The target was a replication protein from Enterobacteriaceae.

Target sequence: MSLAEVFYLSKSEPVEQERRVADIDDGYTRFANELLEAIASADLTARQLKVMLAYVRKTYGFNKKTDRIADEQIAQLTGLSRQNVNKAKKELISMNCLFMDGNQIGVNSEVSAWQFSKCLQVSNFVSKLETKNVSKLEVMTPTYW

Starting binder: SPNLTGPATPEEEADVDHILDQMVAGLAMEYRLSPRIKRRLRRAGDTPRVRQLALMYDRTDDPELQEDLGIQIIAILLPILRRIMREERAAQQ

Folding the sequences together gives this model.
């Protein structure tokens, strides 16, 4: 290699980004295909989905079904704030996608028990709107159908 | 969260889409809507005002505010649904 070739390559070349290719020899997570398929098809927000995948990594990724996992560990993995992790965690527990066993948390492998309960919240909002008597404001009645 | 009204990130735009899907699905169950009426409601209800409320709904950690925002979204969607149902009945005459 001539000095001219080295000089040319170093003078105007953009900084080459390190190429990262995921390698099973650097680690992998073993869990049921049905669980992966259930997560993939679940009616979750992007935040909730990230948190679910992080919990899979922090449990099944260490050959456990549950573990003591701080919200900060999930935040580091997902790039979410600790507050948003805590919110998503509570939502996923209420949907029966995550469960607590004492100070342990894990992904609920009984996927048929998962409930995406936003429909329950809508019924509550309709009921609250029906009972909200705003005599000085526009009143919406659910009986108009 | 004190920053409820700033511009949505692309991730948040997708979260808003999911919230609107869920709100409309809930109304479809509540009022036994046909798939056609459900689709019309989803399109007609997808407005900047409704999207802003859904974004705030997604961002807040305050359960009382979240409930109020959910009620406000439904309060906007119901008149739209009523109009759609009137139009569908008129078209069947």

All structures and outcomes here were computed, and none was measured.

## Variant 1: D15A and R59A

Editing the binder with D15A and R59A gave a predicted loss against the starting design, the first incumbent. D15, in helix 1, had rested against target T45, while R59, in helix 3, had only grazed target K87. The variant could not be placed reliably, and neither edit could be singled out.

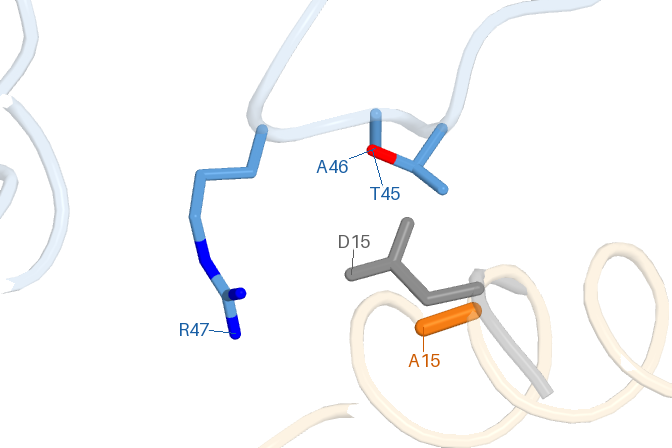
D15A on the earlier design's pose, with the old side chain gray, the new one orange and target T45, A46 and R47 blue. Each close-up shows one of several predicted models, with close polar atoms joined by dashes; only those that persist from model to model count as bonds in the text.

## Variant 2: E67D

With E67D, predicted binding was essentially unchanged. In helix 4, the glutamate had hydrogen-bonded to target N124 and lain against F125 and K128. The shorter aspartate kept only K128 but formed a salt bridge with it, which may have compensated. E67 stayed.

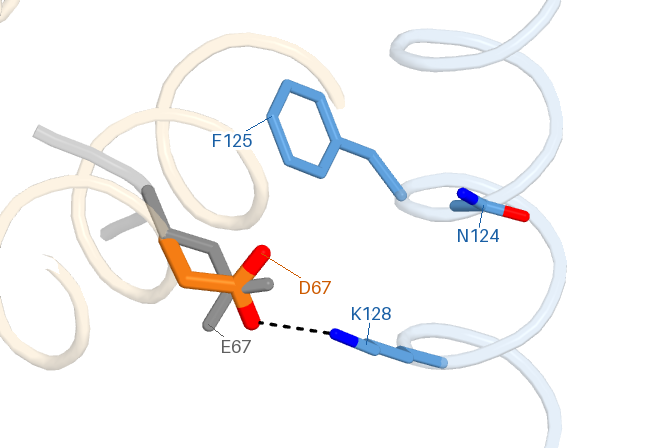
E67D beside target N124, F125 and K128.

## Variant 3: E30I

E30I was predicted to improve binding. The helix 1 glutamate had hydrogen-bonded to target S123. Isoleucine gave up that bond but lay against both S123 and V122, suggesting that this face of the target helix rewarded nonpolar contact. The variant became the incumbent.

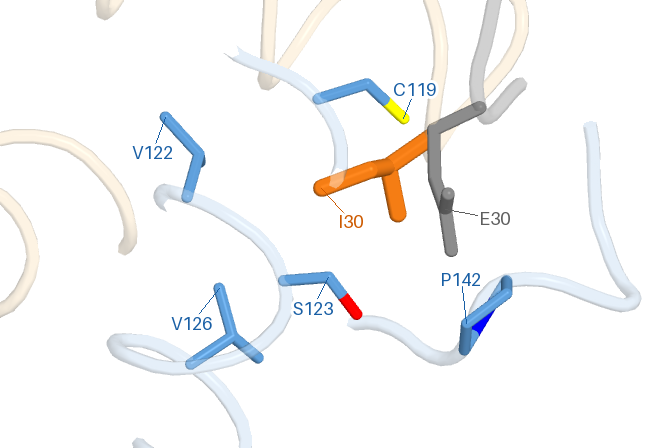
E30I with target C119, V122, S123, V126 and P142.

## Variant 4: R59P

R59P underperformed in silico. The arginine had made only marginal contact with target K87, yet the variant had no dependable binding mode. Proline lacks a backbone NH and may have distorted helix 3 where it approached the target.

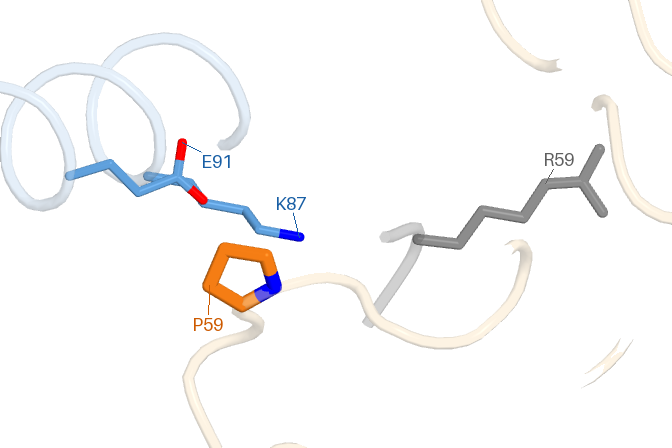
R59P overlaid on the earlier design's pose near target K87 and E91.

## Variant 5: I71E

I71E reduced predicted binding. The helix 4 isoleucine had covered target F125, K128 and L129. Glutamate kept F125 and formed a salt bridge with K128, but lost L129, while binder E67 lost its hydrogen bond to target N124. An ion pair was apparently a poor exchange for nonpolar coverage, even with new contacts from binder I74.

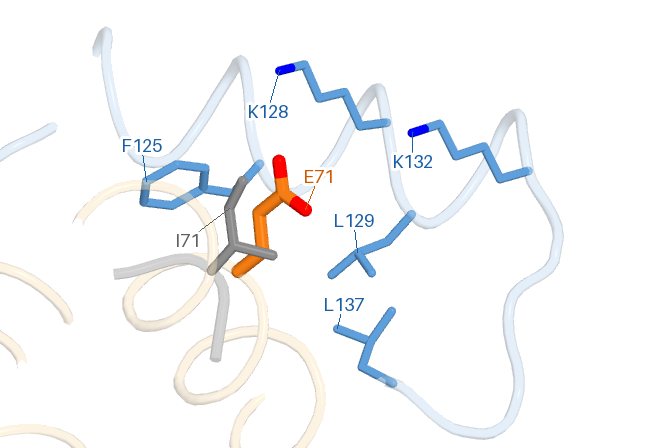
I71E with target F125, K128, L129, K132 and L137.

## Variant 6: L27P and R32F

L27P with R32F produced a large predicted loss. L27 had contacted target V122, whereas R32, in a loop, had no lasting partner. The variant's placement was uncertain. Proline could have disrupted helix 1, although the edits were not separated.

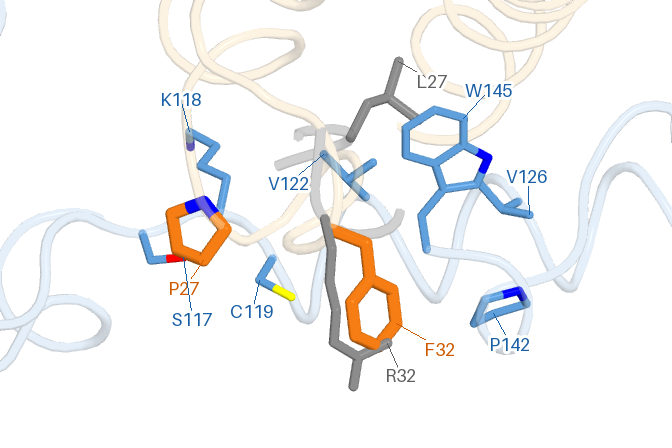
L27P and R32F on the earlier design's pose, with target residues including V122, V126 and W145.

## Variant 7: I37L

I37L made no appreciable difference to predicted binding. Neither side chain at this helix 2 position touched the target consistently, as fits a neutral, conservative swap. The incumbent kept I37.

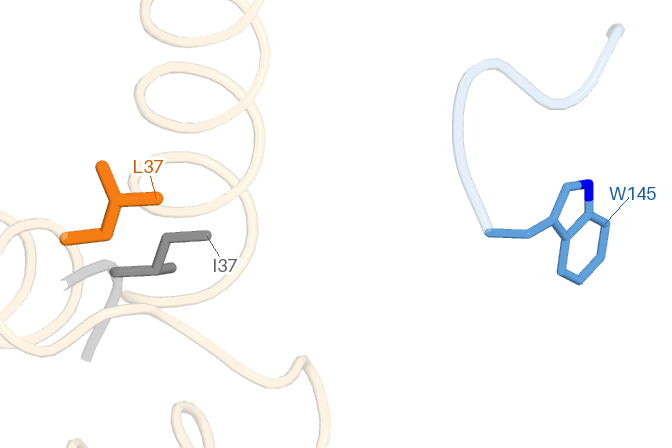
I37L shown with target W145.

## Variant 8: G70W

With G70W, the modelled interface deteriorated sharply. The helix 4 glycine had just reached target F125, and the tryptophan variant found no reliable position. The likely inference was that the helices approached too closely here to admit a bulky ring.

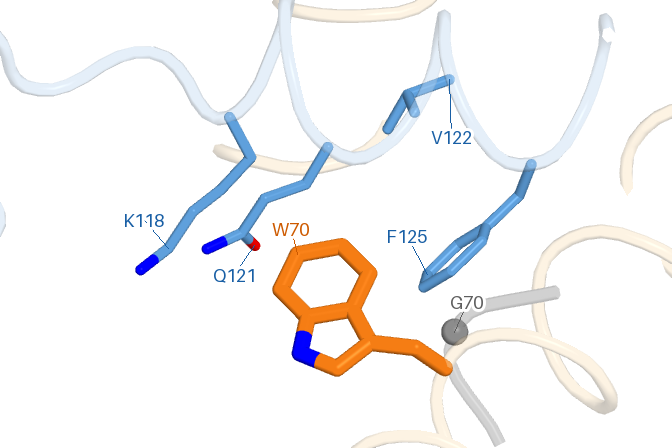
G70W with target K118, Q121, V122 and F125.

## Variant 9: D15E, I30T, Y31F and D61E

Together, D15E, I30T, Y31F and D61E were predicted to impair binding. E15 exchanged the aspartate's salt bridge with target R47 for simple contact with T45 and R47. T30 lost target V122 and scarcely reached S123. F31 made closer contact with target V126 and reached W145, while E61, in a loop, touched target Q83 without the former hydrogen bond. Binder E67 also lost its bond to target N124. Any of these losses might have outweighed the added aromatic contact.

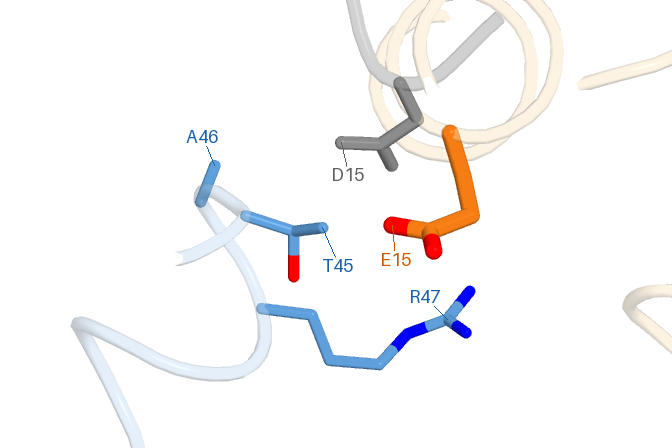
D15E beside target T45, A46 and R47.

## Variant 10: L27F, D68Q, G70Y and L81W

The combination of L27F, D68Q, G70Y and L81W fell far below the incumbent in silico, with no trustworthy placement. L27 had touched target V122, D68 had formed a salt bridge with target K132, and L81 had no regular partner. Tyrosine at position 70 could have crowded target F125, as suspected for tryptophan, but the other edits may also have contributed.

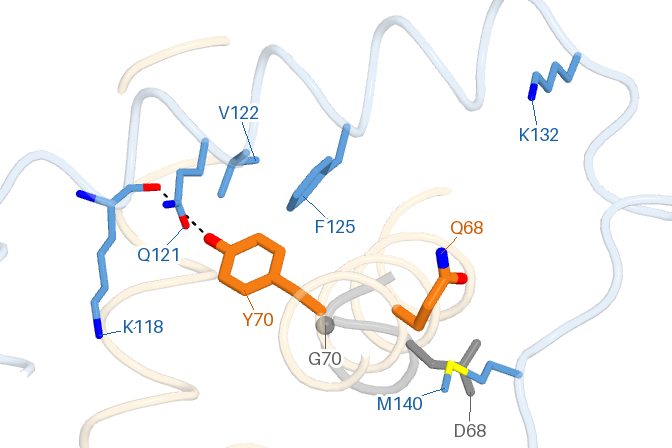
G70Y and D68Q with target residues including F125 and K132.

## Variant 11: I74V

Predicted binding held roughly level with I74V. Both side chains reached from helix 4 to target F125 and V126, so the smaller branched residue seemed sufficient. I74 was retained.

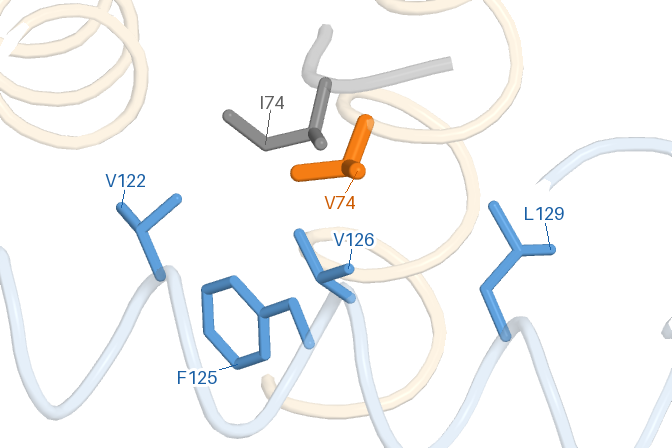
I74V with target V122, F125, V126 and L129.

## Variant 12: D15E, Q22I, I30Y and D68L

D15E, Q22I, I30Y and D68L gave a predicted loss. The original D15 and D68 had formed salt bridges with target R47 and K132, respectively; Q22 had touched target K118, and I30 had met V122 and S123. With the variant's binding mode unresolved, the contacts could not identify a cause.

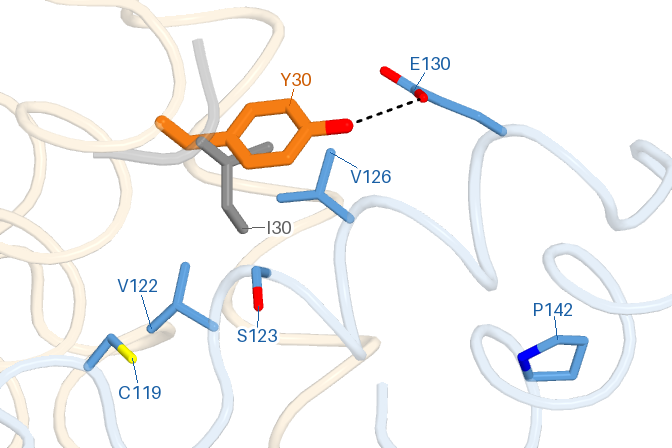
I30Y with target residues including V122, S123 and V126.

## Variant 13: H18Y and E67Y

Predicted binding declined with H18Y and E67Y. H18, in helix 1, had lain along the target loop of D43, L44 and T45. E67 had touched target F125 and made polar links to N124 and K128. Either tyrosine might have been too bulky, but the complex was too uncertain to tell.

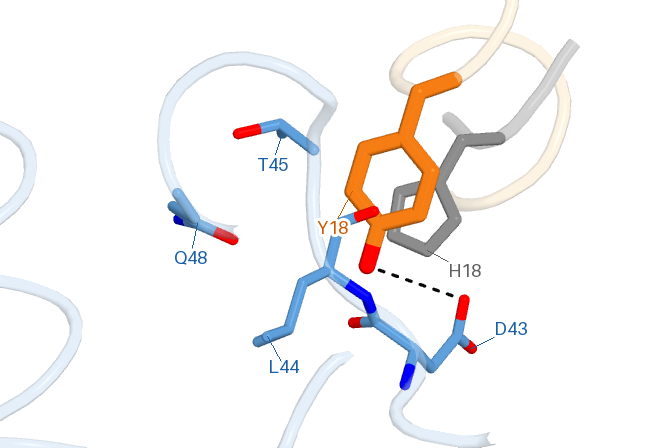
H18Y with target D43, L44, T45 and Q48.

## Variant 14: D58L and Q66E

D58L with Q66E brought a large predicted gain. In helix 3, leucine gave up the aspartate's salt bridge with target R47, instead lying against that residue and hydrogen-bonding to it through the backbone. The backbone bond to target K87 persisted. In helix 4, Q66 had only brushed K87, whereas E66 formed a salt bridge with it despite the like charge of nearby target E91.

Binder E12 also paired with target R47, and binder D15 bonded to the backbone of target A46. The gain may have reflected this wider rearrangement, and neither edit could take sole credit. Both entered the incumbent.

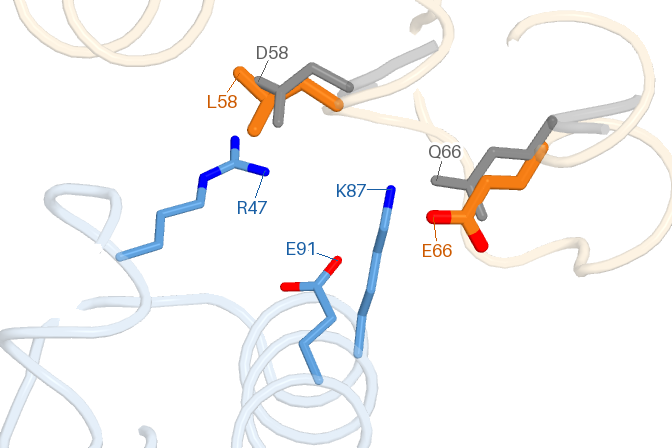
D58L and Q66E with target R47, K87 and E91.

## Variant 15: M29R

M29R was predicted to impair binding severely. Both residues reached from helix 1 to target C119. Elsewhere, binder Y31 lost target W145 and binder M23 gained V122. These shifts did little to explain the size of the loss, though a charge may have been unwelcome beside the cysteine.

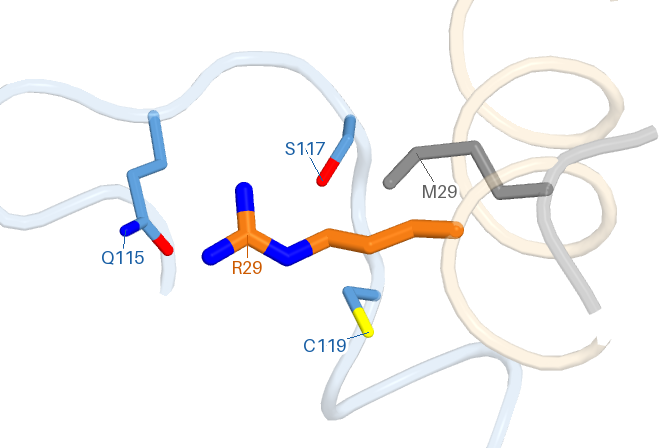
M29R with target Q115, S117 and C119.

## Variant 16: I30Y, A54L, L58N and I71E

The modelled interface deteriorated greatly with I30Y, A54L, L58N and I71E. Y30 touched target S123 and V126 but lost V122, and position 54 remained out of steady contact. N58 kept the backbone bond to target R47 but no longer lay against it or bonded to K87. E71 formed salt bridges with target K128 and K132 while again losing L129. As in variant 5, added ion pairs did not appear to repay lost nonpolar contact, although blame could not be apportioned.

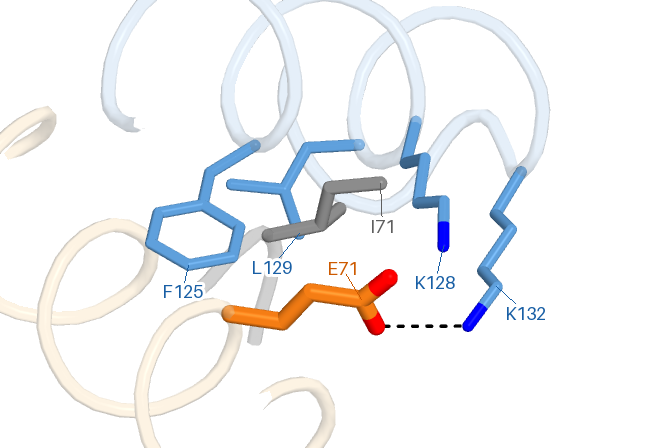
I71E with target F125, K128, L129 and K132.

## Variant 17: L27M, D46N, D61E and E67S

The variant carrying L27M, D46N, D61E and E67S outperformed the incumbent in silico. M27 made weaker contact with target V122 than leucine had, and loop position 46 still had no steady partner. E61 kept target Q83 and added hydrogen bonds to S81 and N84. S67 replaced the glutamate's links to target N124, F125 and K128 with a hydrogen bond to K128.

Binder Q22 gained bonds to target Q48 and the D43 backbone, while binder E11 and E12 lost salt bridges. The new hydrogen bonds may have helped, but D61E had also appeared in the unsuccessful variant 9, and no edit was isolated. All four were carried forward.

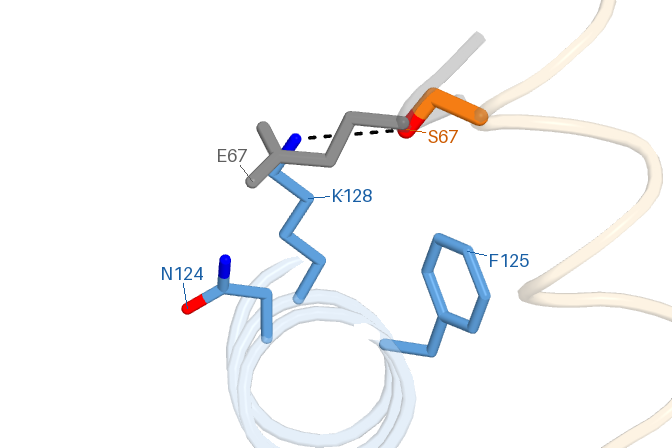
E67S beside target N124, F125 and K128.

## Variant 18: D15E

D15E alone caused a large predicted loss. Aspartate had sat against target T45 and A46, hydrogen-bonding to the A46 backbone. Glutamate lost that bond and merely skimmed T45 and R47, while binder Q22 lost its bond to target Q48. Since the charge was unchanged, side-chain length probably mattered, consistent with the losses in variants 9 and 12.

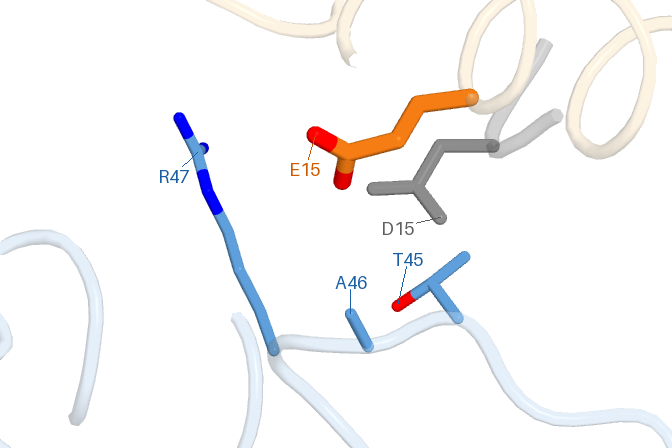
D15E with target T45, A46 and R47.

## Variant 19: Y57L

Y57L greatly reduced predicted binding. Leucine preserved the backbone hydrogen bond from helix 3 to target K87 but lost the tyrosine's contact with F125. Binder M23 gained contact with F125, while binder Q22 lost target Q48, M95 and S117. The aromatic ring may therefore have helped seat helix 1 as well.

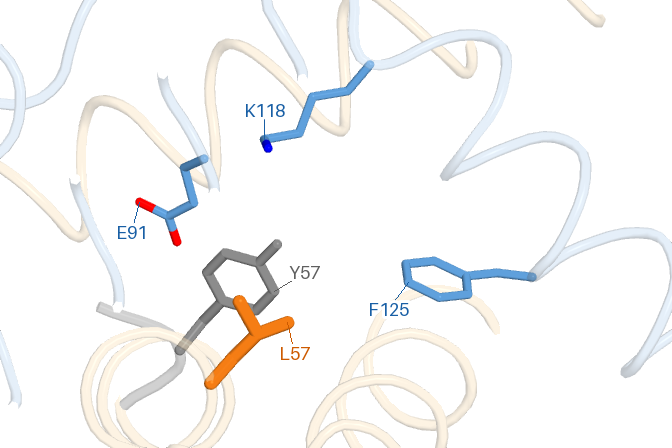
Y57L with target E91, K118 and F125.

## The final design

Variant 17 was the best overall, with a confidently modelled interface and a large predicted gain over the start. It carried L27M, E30I, D46N, D58L, D61E, Q66E and E67S.

Final binder: SPNLTGPATPEEEADVDHILDQMVAGMAMIYRLSPRIKRRLRRAGNTPRVRQLALMYLRTEDPELESDLGIQIIAILLPILRRIMREERAAQQ

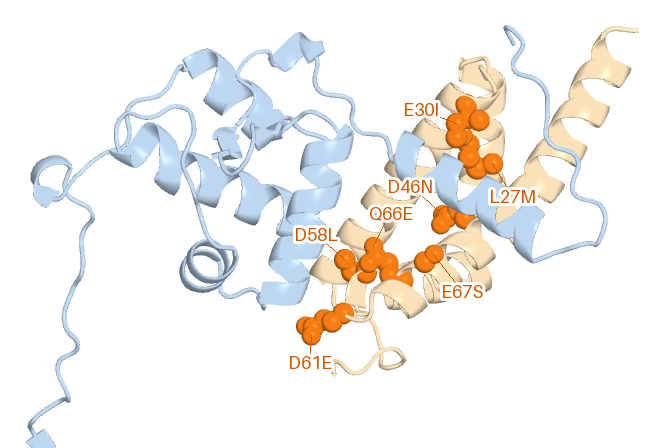
The final complex, with the target pale blue, the binder pale orange and side chains that differ from the start as orange spheres.

## What the target wanted

The predictions favored nonpolar coverage of the target helix bearing C119, V122, F125 and L129. On the binder, this meant methionine at 29, isoleucine at 30 and 71, an aromatic ring at 57, and isoleucine or valine at 74.

Polar contacts surrounded that patch. The predictions favored the short aspartate at binder position 15 beside target T45 and A46, with binder H18 and Q22 bonding to the same stretch of target. Binder L58 and E66 near target R47 and K87 were supported only as a pair, and binder E61 near target S81 and N84 only within a larger set. Binder position 67 accommodated glutamate, aspartate or, alongside other edits, serine facing target K128.

The changes to avoid, according to the predictions, were charge at binder positions 29 and 71, a longer acid at 15, loss of the ring at 57, a bulky replacement for G70, and proline in the contacting helices.